# Shaping a Small Binder for the Putative Toxin MJ0605

## The surface the binder covers

Our target is the putative toxin MJ0605 from *Methanocaldococcus jannaschii*. The binder covers a mostly helical face: a lysine-bearing loop runs into a helix that offers both greasy and charged side chains, and a second helix beside it adds an aromatic patch. The binder is a 72-residue miniprotein. Every structure here is a computer model, and every verdict on binding comes from a predicted interface score, not from an experiment.

Target sequence: MKALLNKDIREEIQALIEIAEENLSAAKILFENKLYRDAVARAYYAIFHSAKALLLTKNLNPKKHAGVIKMFGLYFVNEGYIEEIYGRIITKSYNLRWKADYTTDKPTEEEAESIIYEAEMFVDRIKKALKEIL

Starting binder: GLEELAQNPGLDSMAKVADMAKSGELTKKQGLETLSKQLIVYDKSEDDDPEHEHAELQVFLDVFDEYRKENQ

Backbone model:
């Protein structure tokens, strides 16, 4: 019966995953050019948009960063649908991006490389979950 | 009461809820439920201050982490 998300929501989910993949590609290019602040920000946005896509499967559409992170934690990680490591990844990526955008602390090469790898894992994990739900 | 606090997403209000959960005046579950309601109100607001958002998220995560430790 209610396994059916309407066509508009499914299209939005797919669009968000495409945006996530675009941000991941941008993060890798920025990293190759040693732009670690920007690379970290793009890795975060890859995670952010893919998390938003997953939240739409439960008809959750938070507008703010905190809303996305909290609802992902509460409704996917805490309920056992997504492994706990991904809750740590989204929080880590948010904190790195926040520091990069709002403080003088610079991400290191190692931090940027690590979060890009984790963002790729995260997006792949979300795509797997979406394949099982949709 | 809790319902009145739940409708006020200000940092002072959220910090009060977190303190009540830490002290035992609320259970961690009650604190988390109240903070979650406050965050829904905040998410729909026109407040776009990144420092406020950052601080709110940290308050929520602190209580959320304690709740999960207790329920493992």
């Amino acid at each position: 019966m209610k396994a059916l998300l309407n066509k508009d929501i499914r299209e939005e989910i797919q669009a968000l995953i495409e945006i996530a993949e675009e941000n991941l590609s941008a993060a890798k290019i920025l990293f190759e050019n040693k732009l670690y602040r920007d690379a970290v920000a793009r890795a975060y946005y890859a995670i952010f948009h893919s998390a938003k896509a997953l939240l739409l499967t439960k008809n959750l559409n938070p507008k703010k960063h905190a809303g996305v992170i909290k609802m992902f934690g509460l409704y996917f990680v805490n309920e056992g649908y997504i492994e706990e490591i991904y809750g740590r990844i989204i929080t880590k990526s948010y904190n790195l991006r926040w520091k990069a955008d709002y403080t003088t602390d610079k991400p290191t090469e190692e931090e940027a490389e690590s979060i890009i790898y984790e963002a790729e894992m995260f997006v792949d994990r979300i795509k797997k979950a979406l394949k099982e739900i949709l | 009461g809790l319902e009145e606090l739940a409708q006020n997403p200000g940092l002072d209000s959220m910090a009060k809820v977190a303190d009540m959960a830490k002290s035992g005046e609320l259970t961690k579950k009650q604190g988390l439920e109240t903070l979650s309601k406050q965050l829904i109100v905040y998410d729909k607001s026109e407040d776009d201050d990144p420092e406020h958002e950052h601080a709110e998220l940290q308050v929520f995560l602190d209580v959320f982490d304690e709740y999960r430790k207790e329920n493992q």

Two binder helices do most of the work. From helix 3, Leu32 rests on the target's Leu74, Leu39 on Lys70, and Tyr42 on Lys64. Asp43 sits at the end of that helix, where its side chain hydrogen-bonds to the target backbone at Lys63 and Lys64. A loop then leads into helix 4. There Pro50 and Glu51 meet the target's Tyr102 and Trp98, Glu53 hydrogen-bonds to the backbone of His65 and Ala66, and His54 and Leu57 lie near Tyr94. Further along, Phe60 covers Lys70 and Leu74, Phe64 sits by Gly73, and Arg68 forms a salt bridge with Glu84.

As you read, try to guess each outcome from the mutations alone. Each design is built from the best design so far.

## Helix 3, helix 4 and the loop between them

E56D and Y67R yield a binder that, compared to the best design so far, is predicted to grip the target far less firmly. Both positions are on helix 4. Glu56 only grazes the target's Lys70, and Tyr67 only grazes Asn78. The first mutation shortens an acid; the second swaps an aromatic ring for a positive charge. The model places neither new side chain with confidence, and such light contacts don't explain so large a drop. The starting design stays in place.

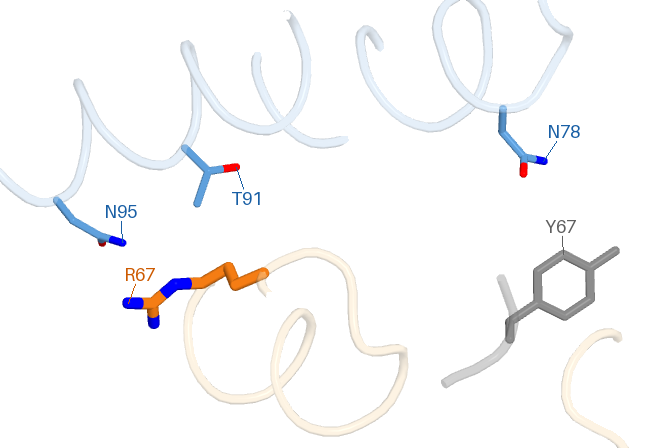
Y67R modelled onto the earlier design's pose, near Asn78, Thr91 and Asn95, with the old side chain in gray, the new one in orange and the target's residues in blue. The close-ups each come from a single predicted structure, whose polar contacts are dashed; the text counts only contacts that most of the models share.

With L39E, D43Y and R68L introduced, the predicted affinity of the binder for the target falls sharply. Before the change, Leu39 covers Lys70, Asp43 hydrogen-bonds to the backbone of Lys63 and Lys64, and Arg68 pairs with Glu84. The new side chains have no reliable placement. A likely factor is that tyrosine and leucine can't supply the charges that Asp43 and Arg68 bring, though the three mutations can't be separated. None is kept.

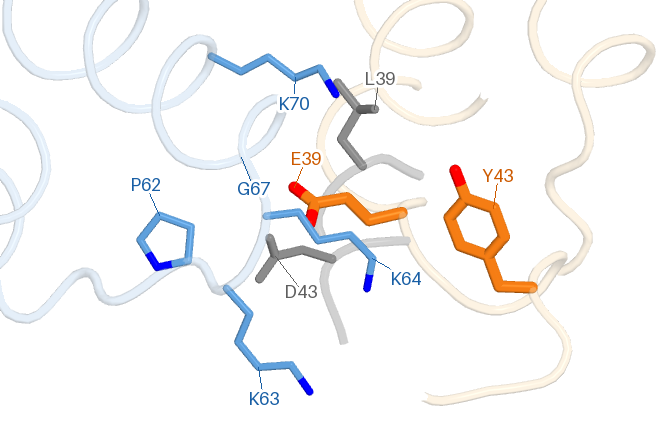
L39E and D43Y modelled onto the earlier design's pose, near Pro62, Lys63, Lys64, Gly67 and Lys70.

Let's talk about I40P and P50I. Together they badly hurt predicted binding to the target. Ile40 lies within helix 3 and makes only slight contact with Met71, while Pro50 opens helix 4 against Tyr102. Proline lacks the backbone hydrogen that helices use for their internal bonding, so I40P probably disturbs helix 3 itself. The part played by P50I stays unclear, and the best design so far is unchanged.

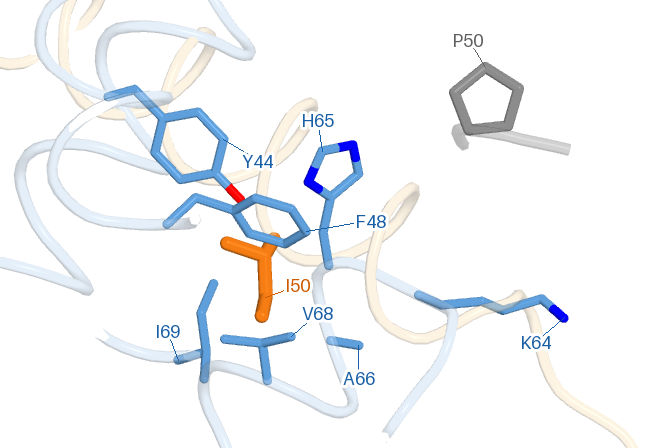
P50I modelled onto the earlier design's pose, among target residues including Lys64, His65, Ala66 and Ile69.

Carrying P50L and E53Q, the binder is predicted to bind far worse than the best design so far. Pro50 again gives up its place against Tyr102. Glu53 is the side chain that hydrogen-bonds to the backbone of His65 and Ala66; glutamine is nearly the same size and can still form hydrogen bonds, but it has no negative charge. That lost charge may matter, yet with no dependable pose we can't tell which mutation does the damage. Both are dropped.

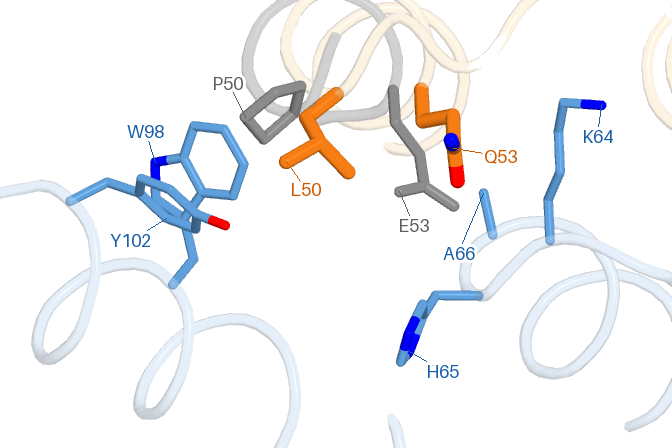
P50L and E53Q, near Lys64, His65, Ala66, Trp98 and Tyr102.

I40Y and P50F — call: much worse, by prediction. Both mutations bring in a large aromatic ring, one at the lightly used position 40 and one where Pro50 meets Tyr102. An extra ring next to a tyrosine might look appealing, but the model finds no trustworthy arrangement for either. The old contacts are too few to explain the size of the drop, and we go on from the starting design.

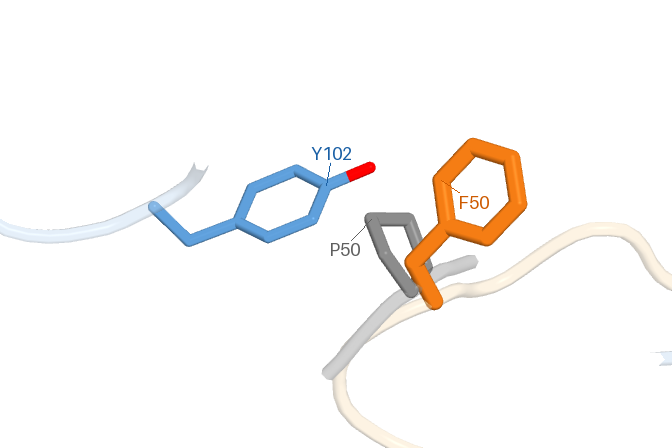
P50F, beside the target's Tyr102.

## Around Lys70 and Leu74

K44E, D47M and F60N yield a binder that is predicted to grip the target far less firmly than the best design so far. Lys44 has no steady partner on the target, and Asp47 reaches Lys64 through its backbone rather than its side chain. Phe60 is the more exposed loss: it covers Lys70 and Leu74, and asparagine is smaller and polar, so it probably shields them poorly. The new pose is uncertain, and the trio is set aside.

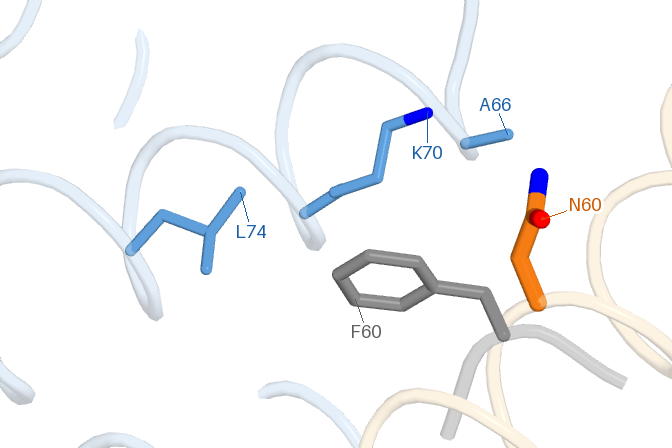
F60N, near Ala66, Lys70 and Leu74.

With E51K and F60W introduced, the predicted affinity of the binder for the target rises by a large margin. Lys51 still lies against Trp98, as Glu51 did. Trp60 keeps its contact with Lys70 but loses the one with Leu74. Elsewhere, Ser36 gains a hydrogen bond to Tyr75 and Glu56 a salt bridge with Lys70, while Tyr42 and Asp43 lose backbone hydrogen bonds to Lys64. Tryptophan's broader aromatic face may suit Lys70, but the two mutations aren't tested apart. Both are carried forward in the new best design so far.

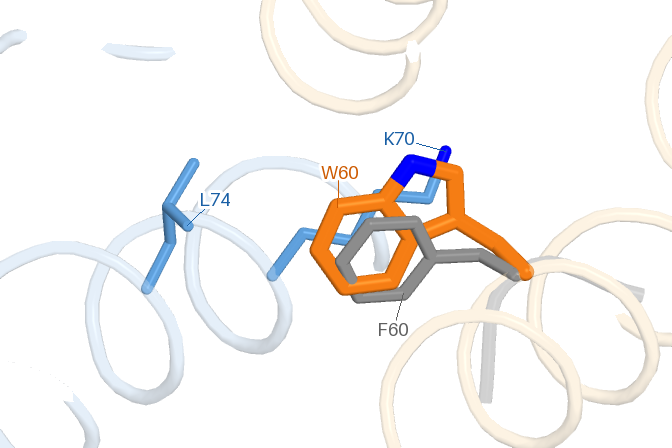
F60W, near Lys70 and Leu74.

Let's talk about L32I and R68L. The pair strongly hurts predicted binding to the target. Ile32 now makes only slight contact with Leu74, where Leu32 sat firmly. At the far end of helix 4, Arg68 had paired with Glu84 and lain along Asn78; Leu68 just brushes Asn78. The plainest inference is that an uncharged side chain can't answer Glu84. Trp60 does regain Leu74, but the prediction still drops, and neither mutation is kept.

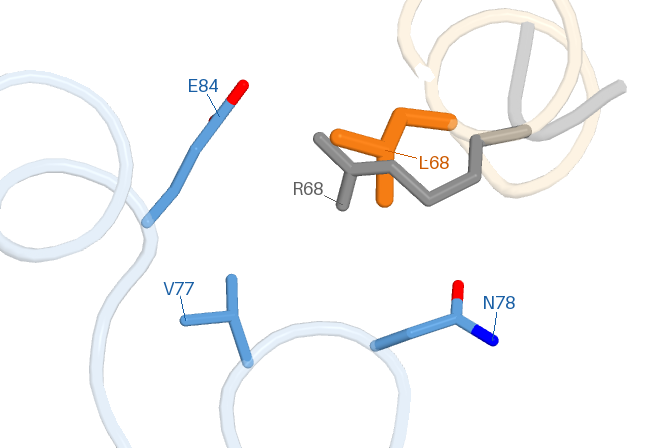
R68L, near Val77, Asn78 and Glu84.

Carrying K28H, E53Q and W60E, the binder is predicted to bind far worse than the best design so far. Position 28 has no steady target contact before or after. Gln53 keeps the hydrogen bonds to the backbone of His65 and Ala66. Glu60 even forms a salt bridge with Lys70, yet Leu32 loses Leu74 and Leu39 loses Met71. One reading is that a charge at position 60 doesn't make up for the lost aromatic surface. The earlier side chains stay.

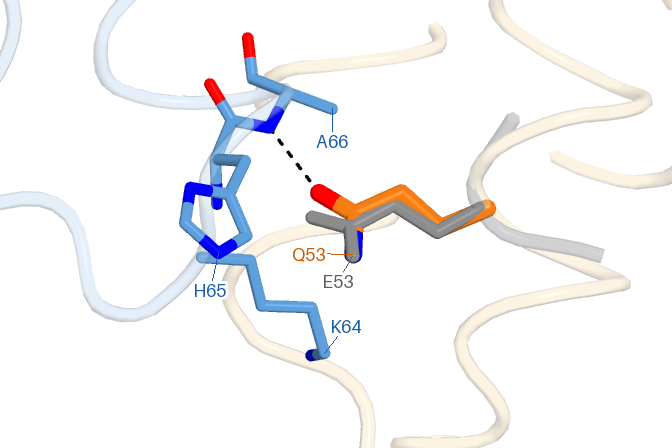
E53Q, near Lys64, His65 and Ala66.

## The aromatic patch and the lysine loop

Y42W, P50W and H54Q — call: much worse, by prediction. In the best design so far, Tyr42 covers Lys64, Pro50 touches Trp98 and Tyr102, and His54 lies against Tyr94 and Trp98. Two mutations add bulk, and the third replaces an aromatic ring with a flexible polar chain. Losing that ring beside two aromatic residues may weaken the patch, but the pose is unreliable and the three changes are tangled together. None goes forward.

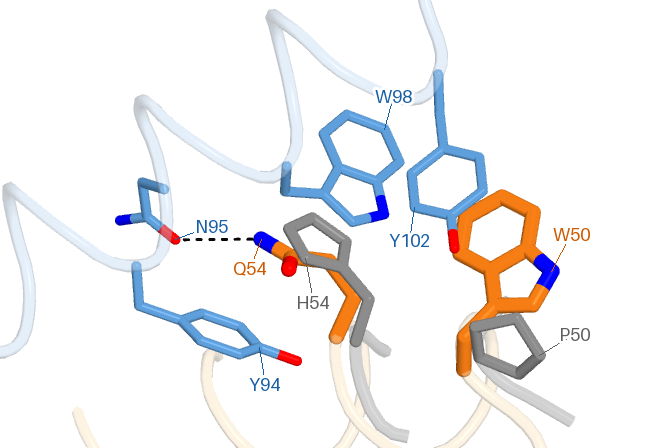
P50W and H54Q, near Tyr94, Asn95, Trp98 and Tyr102.

K44Q and L57V yield a binder that is predicted to grip the target far less firmly than the best design so far. Position 44 makes only light contact with the lysine loop either way. Leu57, in the middle of helix 4, touches Ala66, Ile69, Lys70 and Tyr94; Val57 keeps only Ala66 and Tyr94. Valine is smaller, so it probably fills the space less well. New backbone hydrogen bonds from Tyr42 and Asp43 to Lys64 don't rescue the prediction, and Leu57 remains.

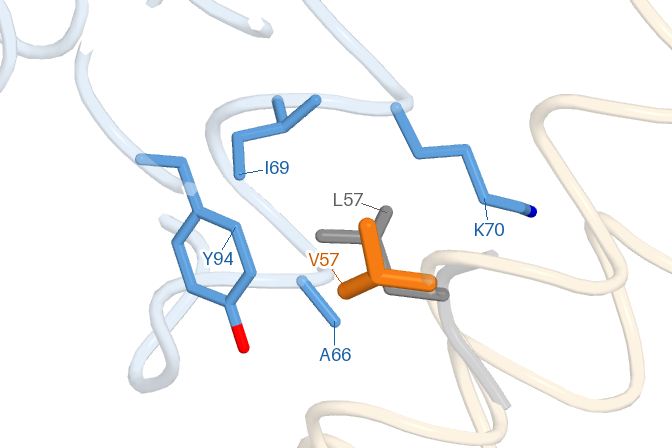
L57V, near Ala66, Ile69, Lys70 and Tyr94.

With S36Q, D43L and S45D introduced, the predicted affinity of the binder for the target falls sharply. Ser36 had a hydrogen bond to Tyr75, and Ser45 reaches Lys64 through its backbone. Asp43 has the larger role, with side-chain hydrogen bonds to the backbone of Lys63 and Lys64. Leucine is greasy and can't form such bonds, which probably contributes. The model doesn't settle on a pose, so the share of each mutation is unknown, and all three are discarded.

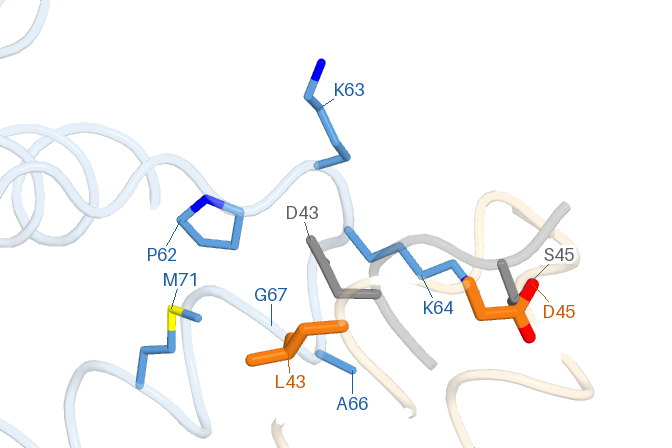
D43L and S45D, near Pro62, Lys63, Lys64, Ala66, Gly67 and Met71.

Let's talk about D43E and D47E. They strongly hurt predicted binding to the target. Here both negative charges survive, and each side chain simply grows longer. Asp47 uses its backbone to reach Lys64, so its side chain isn't the direct link. At position 43, the extra length may spoil the fit against Pro62 and Lys63, though the placement is too uncertain to confirm it. Both aspartates stay.

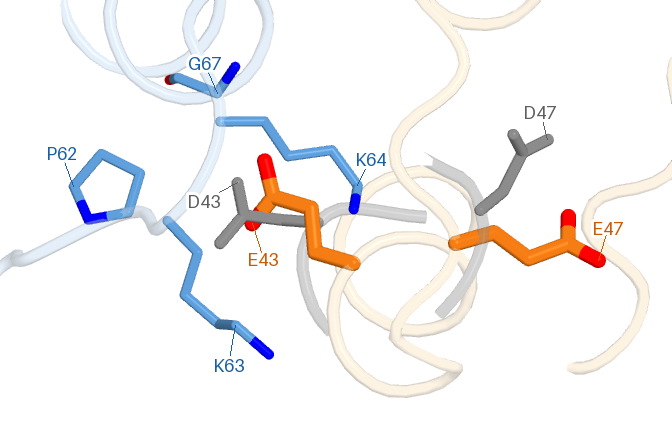
D43E and D47E modelled onto the earlier design's pose, near Pro62, Lys63, Lys64 and Gly67.

## From Glu84 back to Lys64

Carrying Y42F and R68Q, the binder is predicted to bind far worse than the best design so far. Phe42 still covers Lys64 and even gains a backbone hydrogen bond to it. Gln68, however, has only faint contact with Val77, Asn78 and Glu84, and the salt bridge is gone. Glutamine is neutral, which fits that loss. Ser36 also loses Tyr75, and Glu56 loses Lys70, so the drop may have several sources. Tyr42 and Arg68 are retained.

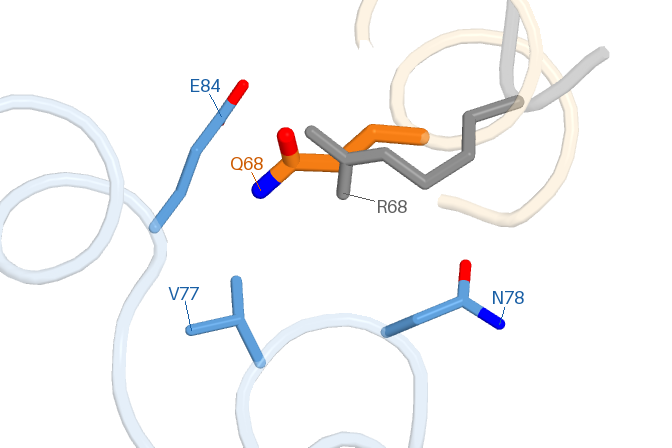
R68Q, near Val77, Asn78 and Glu84.

L39D and W60E — call: much worse, by prediction. Leu39 rests on Lys70 and Met71, and Trp60 covers Lys70 from helix 4. Two acids near a lysine sound attractive on charge alone. But both mutations remove greasy surface, and that loss probably outweighs any attraction. The resulting pose isn't dependable, so we can't weigh one position against the other, and the best design so far holds.

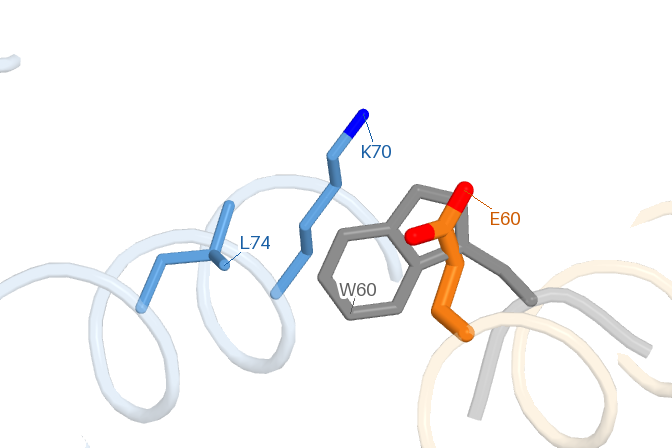
W60E, near Lys70 and Leu74.

D43N and P50K yield a binder that is predicted to grip the target far less firmly than the best design so far. Asparagine is about the size of aspartate but carries no charge, so the negative charge beside the lysine loop may be important. Pro50, which had touched Trp98 and Tyr102, becomes a long, positively charged chain. Neither new side chain is confidently placed, and the effects can't be split. Asp43 and Pro50 stay.

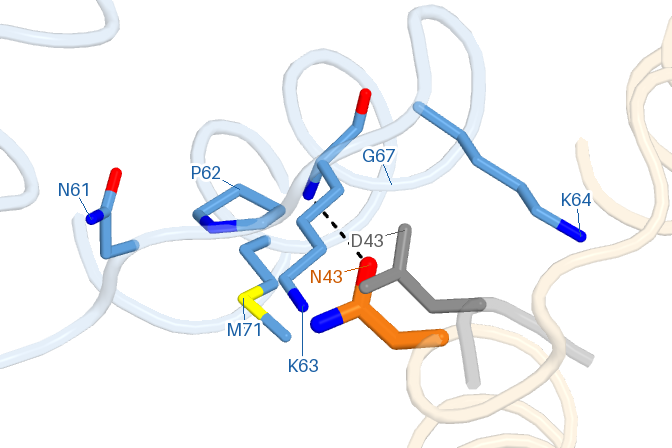
D43N, near Asn61, Pro62, Lys63, Lys64, Gly67 and Met71.

## Helix 3 and helix 4 over Lys70 and Gly73

With I40D, E56I and F64Y introduced, the predicted affinity of the binder for the target rises plainly. Asp40 forms a salt bridge with Lys70, taking over from Glu56, whose replacement has no steady contact. Tyr64 still covers Gly73 and Leu74, loses Asn78, and gains a side-chain hydrogen bond to the backbone of Gly73. Tyrosine's added hydroxyl makes that bond possible and may help, though no mutation is tested alone. All three join E51K and F60W in the new best design so far.

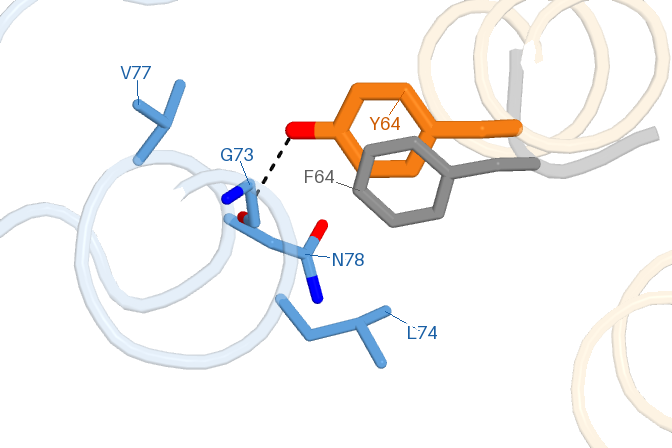
F64Y, near Gly73, Leu74, Val77 and Asn78.

Let's talk about S36L, L39W and D47W. They strongly hurt predicted binding to the target. Yet the contacts look generous: Leu36 covers Lys70, Met71 and Tyr75, Trp39 spreads from Lys64 to Lys70, and Trp47 lies on Lys64. In exchange, Asp40 loses its salt bridge with Lys70, and Tyr42 and Ser45 lose contacts with Lys64. The added bulk may push out these polar partners. The mutations are not kept.

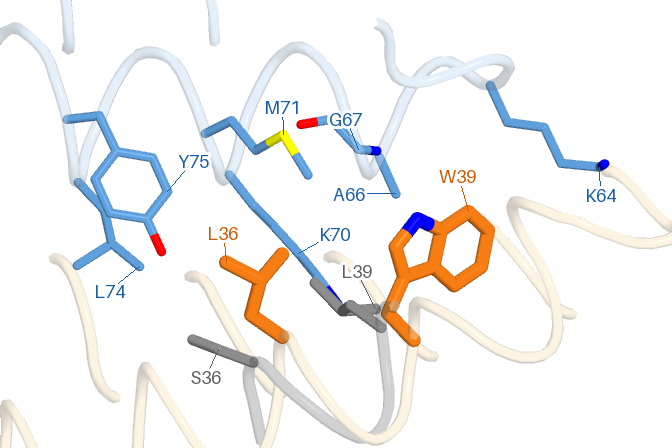
S36L and L39W, near Lys64, Ala66, Gly67, Lys70, Met71, Leu74 and Tyr75.

Carrying D40E, E53D and L61E, the binder is predicted to bind far worse than the best design so far. Glu40 keeps the salt bridge with Lys70, and Asp53 keeps its hydrogen bonds to the backbone of His65 and Ala66 but no longer rests on Ala66. Glu61 trades Leu61's greasy contact with Thr91 for a hydrogen bond. Gln58 also loses Asn95. Aspartate's shorter reach may loosen position 53, but the contacts don't single out a cause. The previous side chains remain.

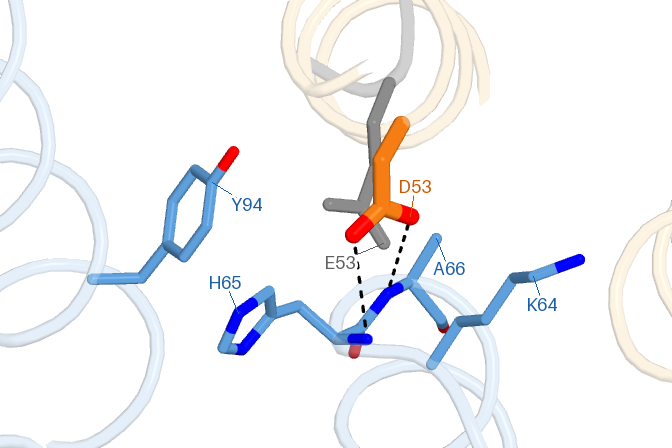
E53D, near Lys64, His65, Ala66 and Tyr94.

## The finished design

The overall best is the design carrying I40D, E51K, E56I, F60W and F64Y. It is predicted to bind far better than the starting binder, and its modelled interface is a confident one.

Final binder: GLEELAQNPGLDSMAKVADMAKSGELTKKQGLETLSKQLDVYDKSEDDDPKHEHAILQVWLDVYDEYRKENQ

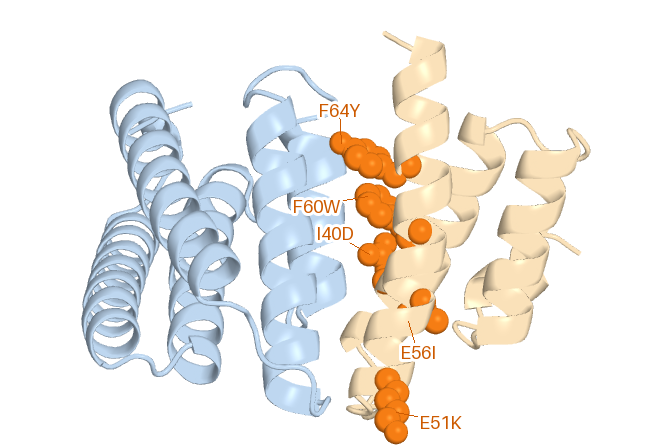
The whole final complex, with the target in pale blue, the binder in pale orange and the side chains that differ from the start as orange spheres.

## What this target wants from a binder

The predictions favor a compact acid facing the lysine loop. Asp43 fills that role, and designs with a longer acid, a neutral look-alike, a greasy chain or a ring there all fare much worse, though always alongside other mutations. Glu53 is similar: its replacements can keep the hydrogen bonds to His65 and Ala66, yet the designs holding them still fall.

Over Lys70 and Leu74, the predictions favor a broad aromatic side chain at position 60, with leucines at 32 and 39 close by. Acids at 39 or 60 go with large losses, even when one pairs with Lys70. That charge seems better met from position 40, where aspartate arrives with a gain. Tyrosine at 64 suits Gly73, and leucine at 57 appears to fill its space better than valine.

At the edges, keep a positive charge at 68 for Glu84, since neutral replacements accompany large drops. Keep Pro50 and His54 by the aromatic patch; every replacement tried there sits in a weaker predicted design. Finally, avoid proline within helix 3, and be wary of adding bulk for its own sake: more contact doesn't guarantee a better prediction. Because the mutations came in groups, treat each of these preferences as a strong hint, not a proven rule.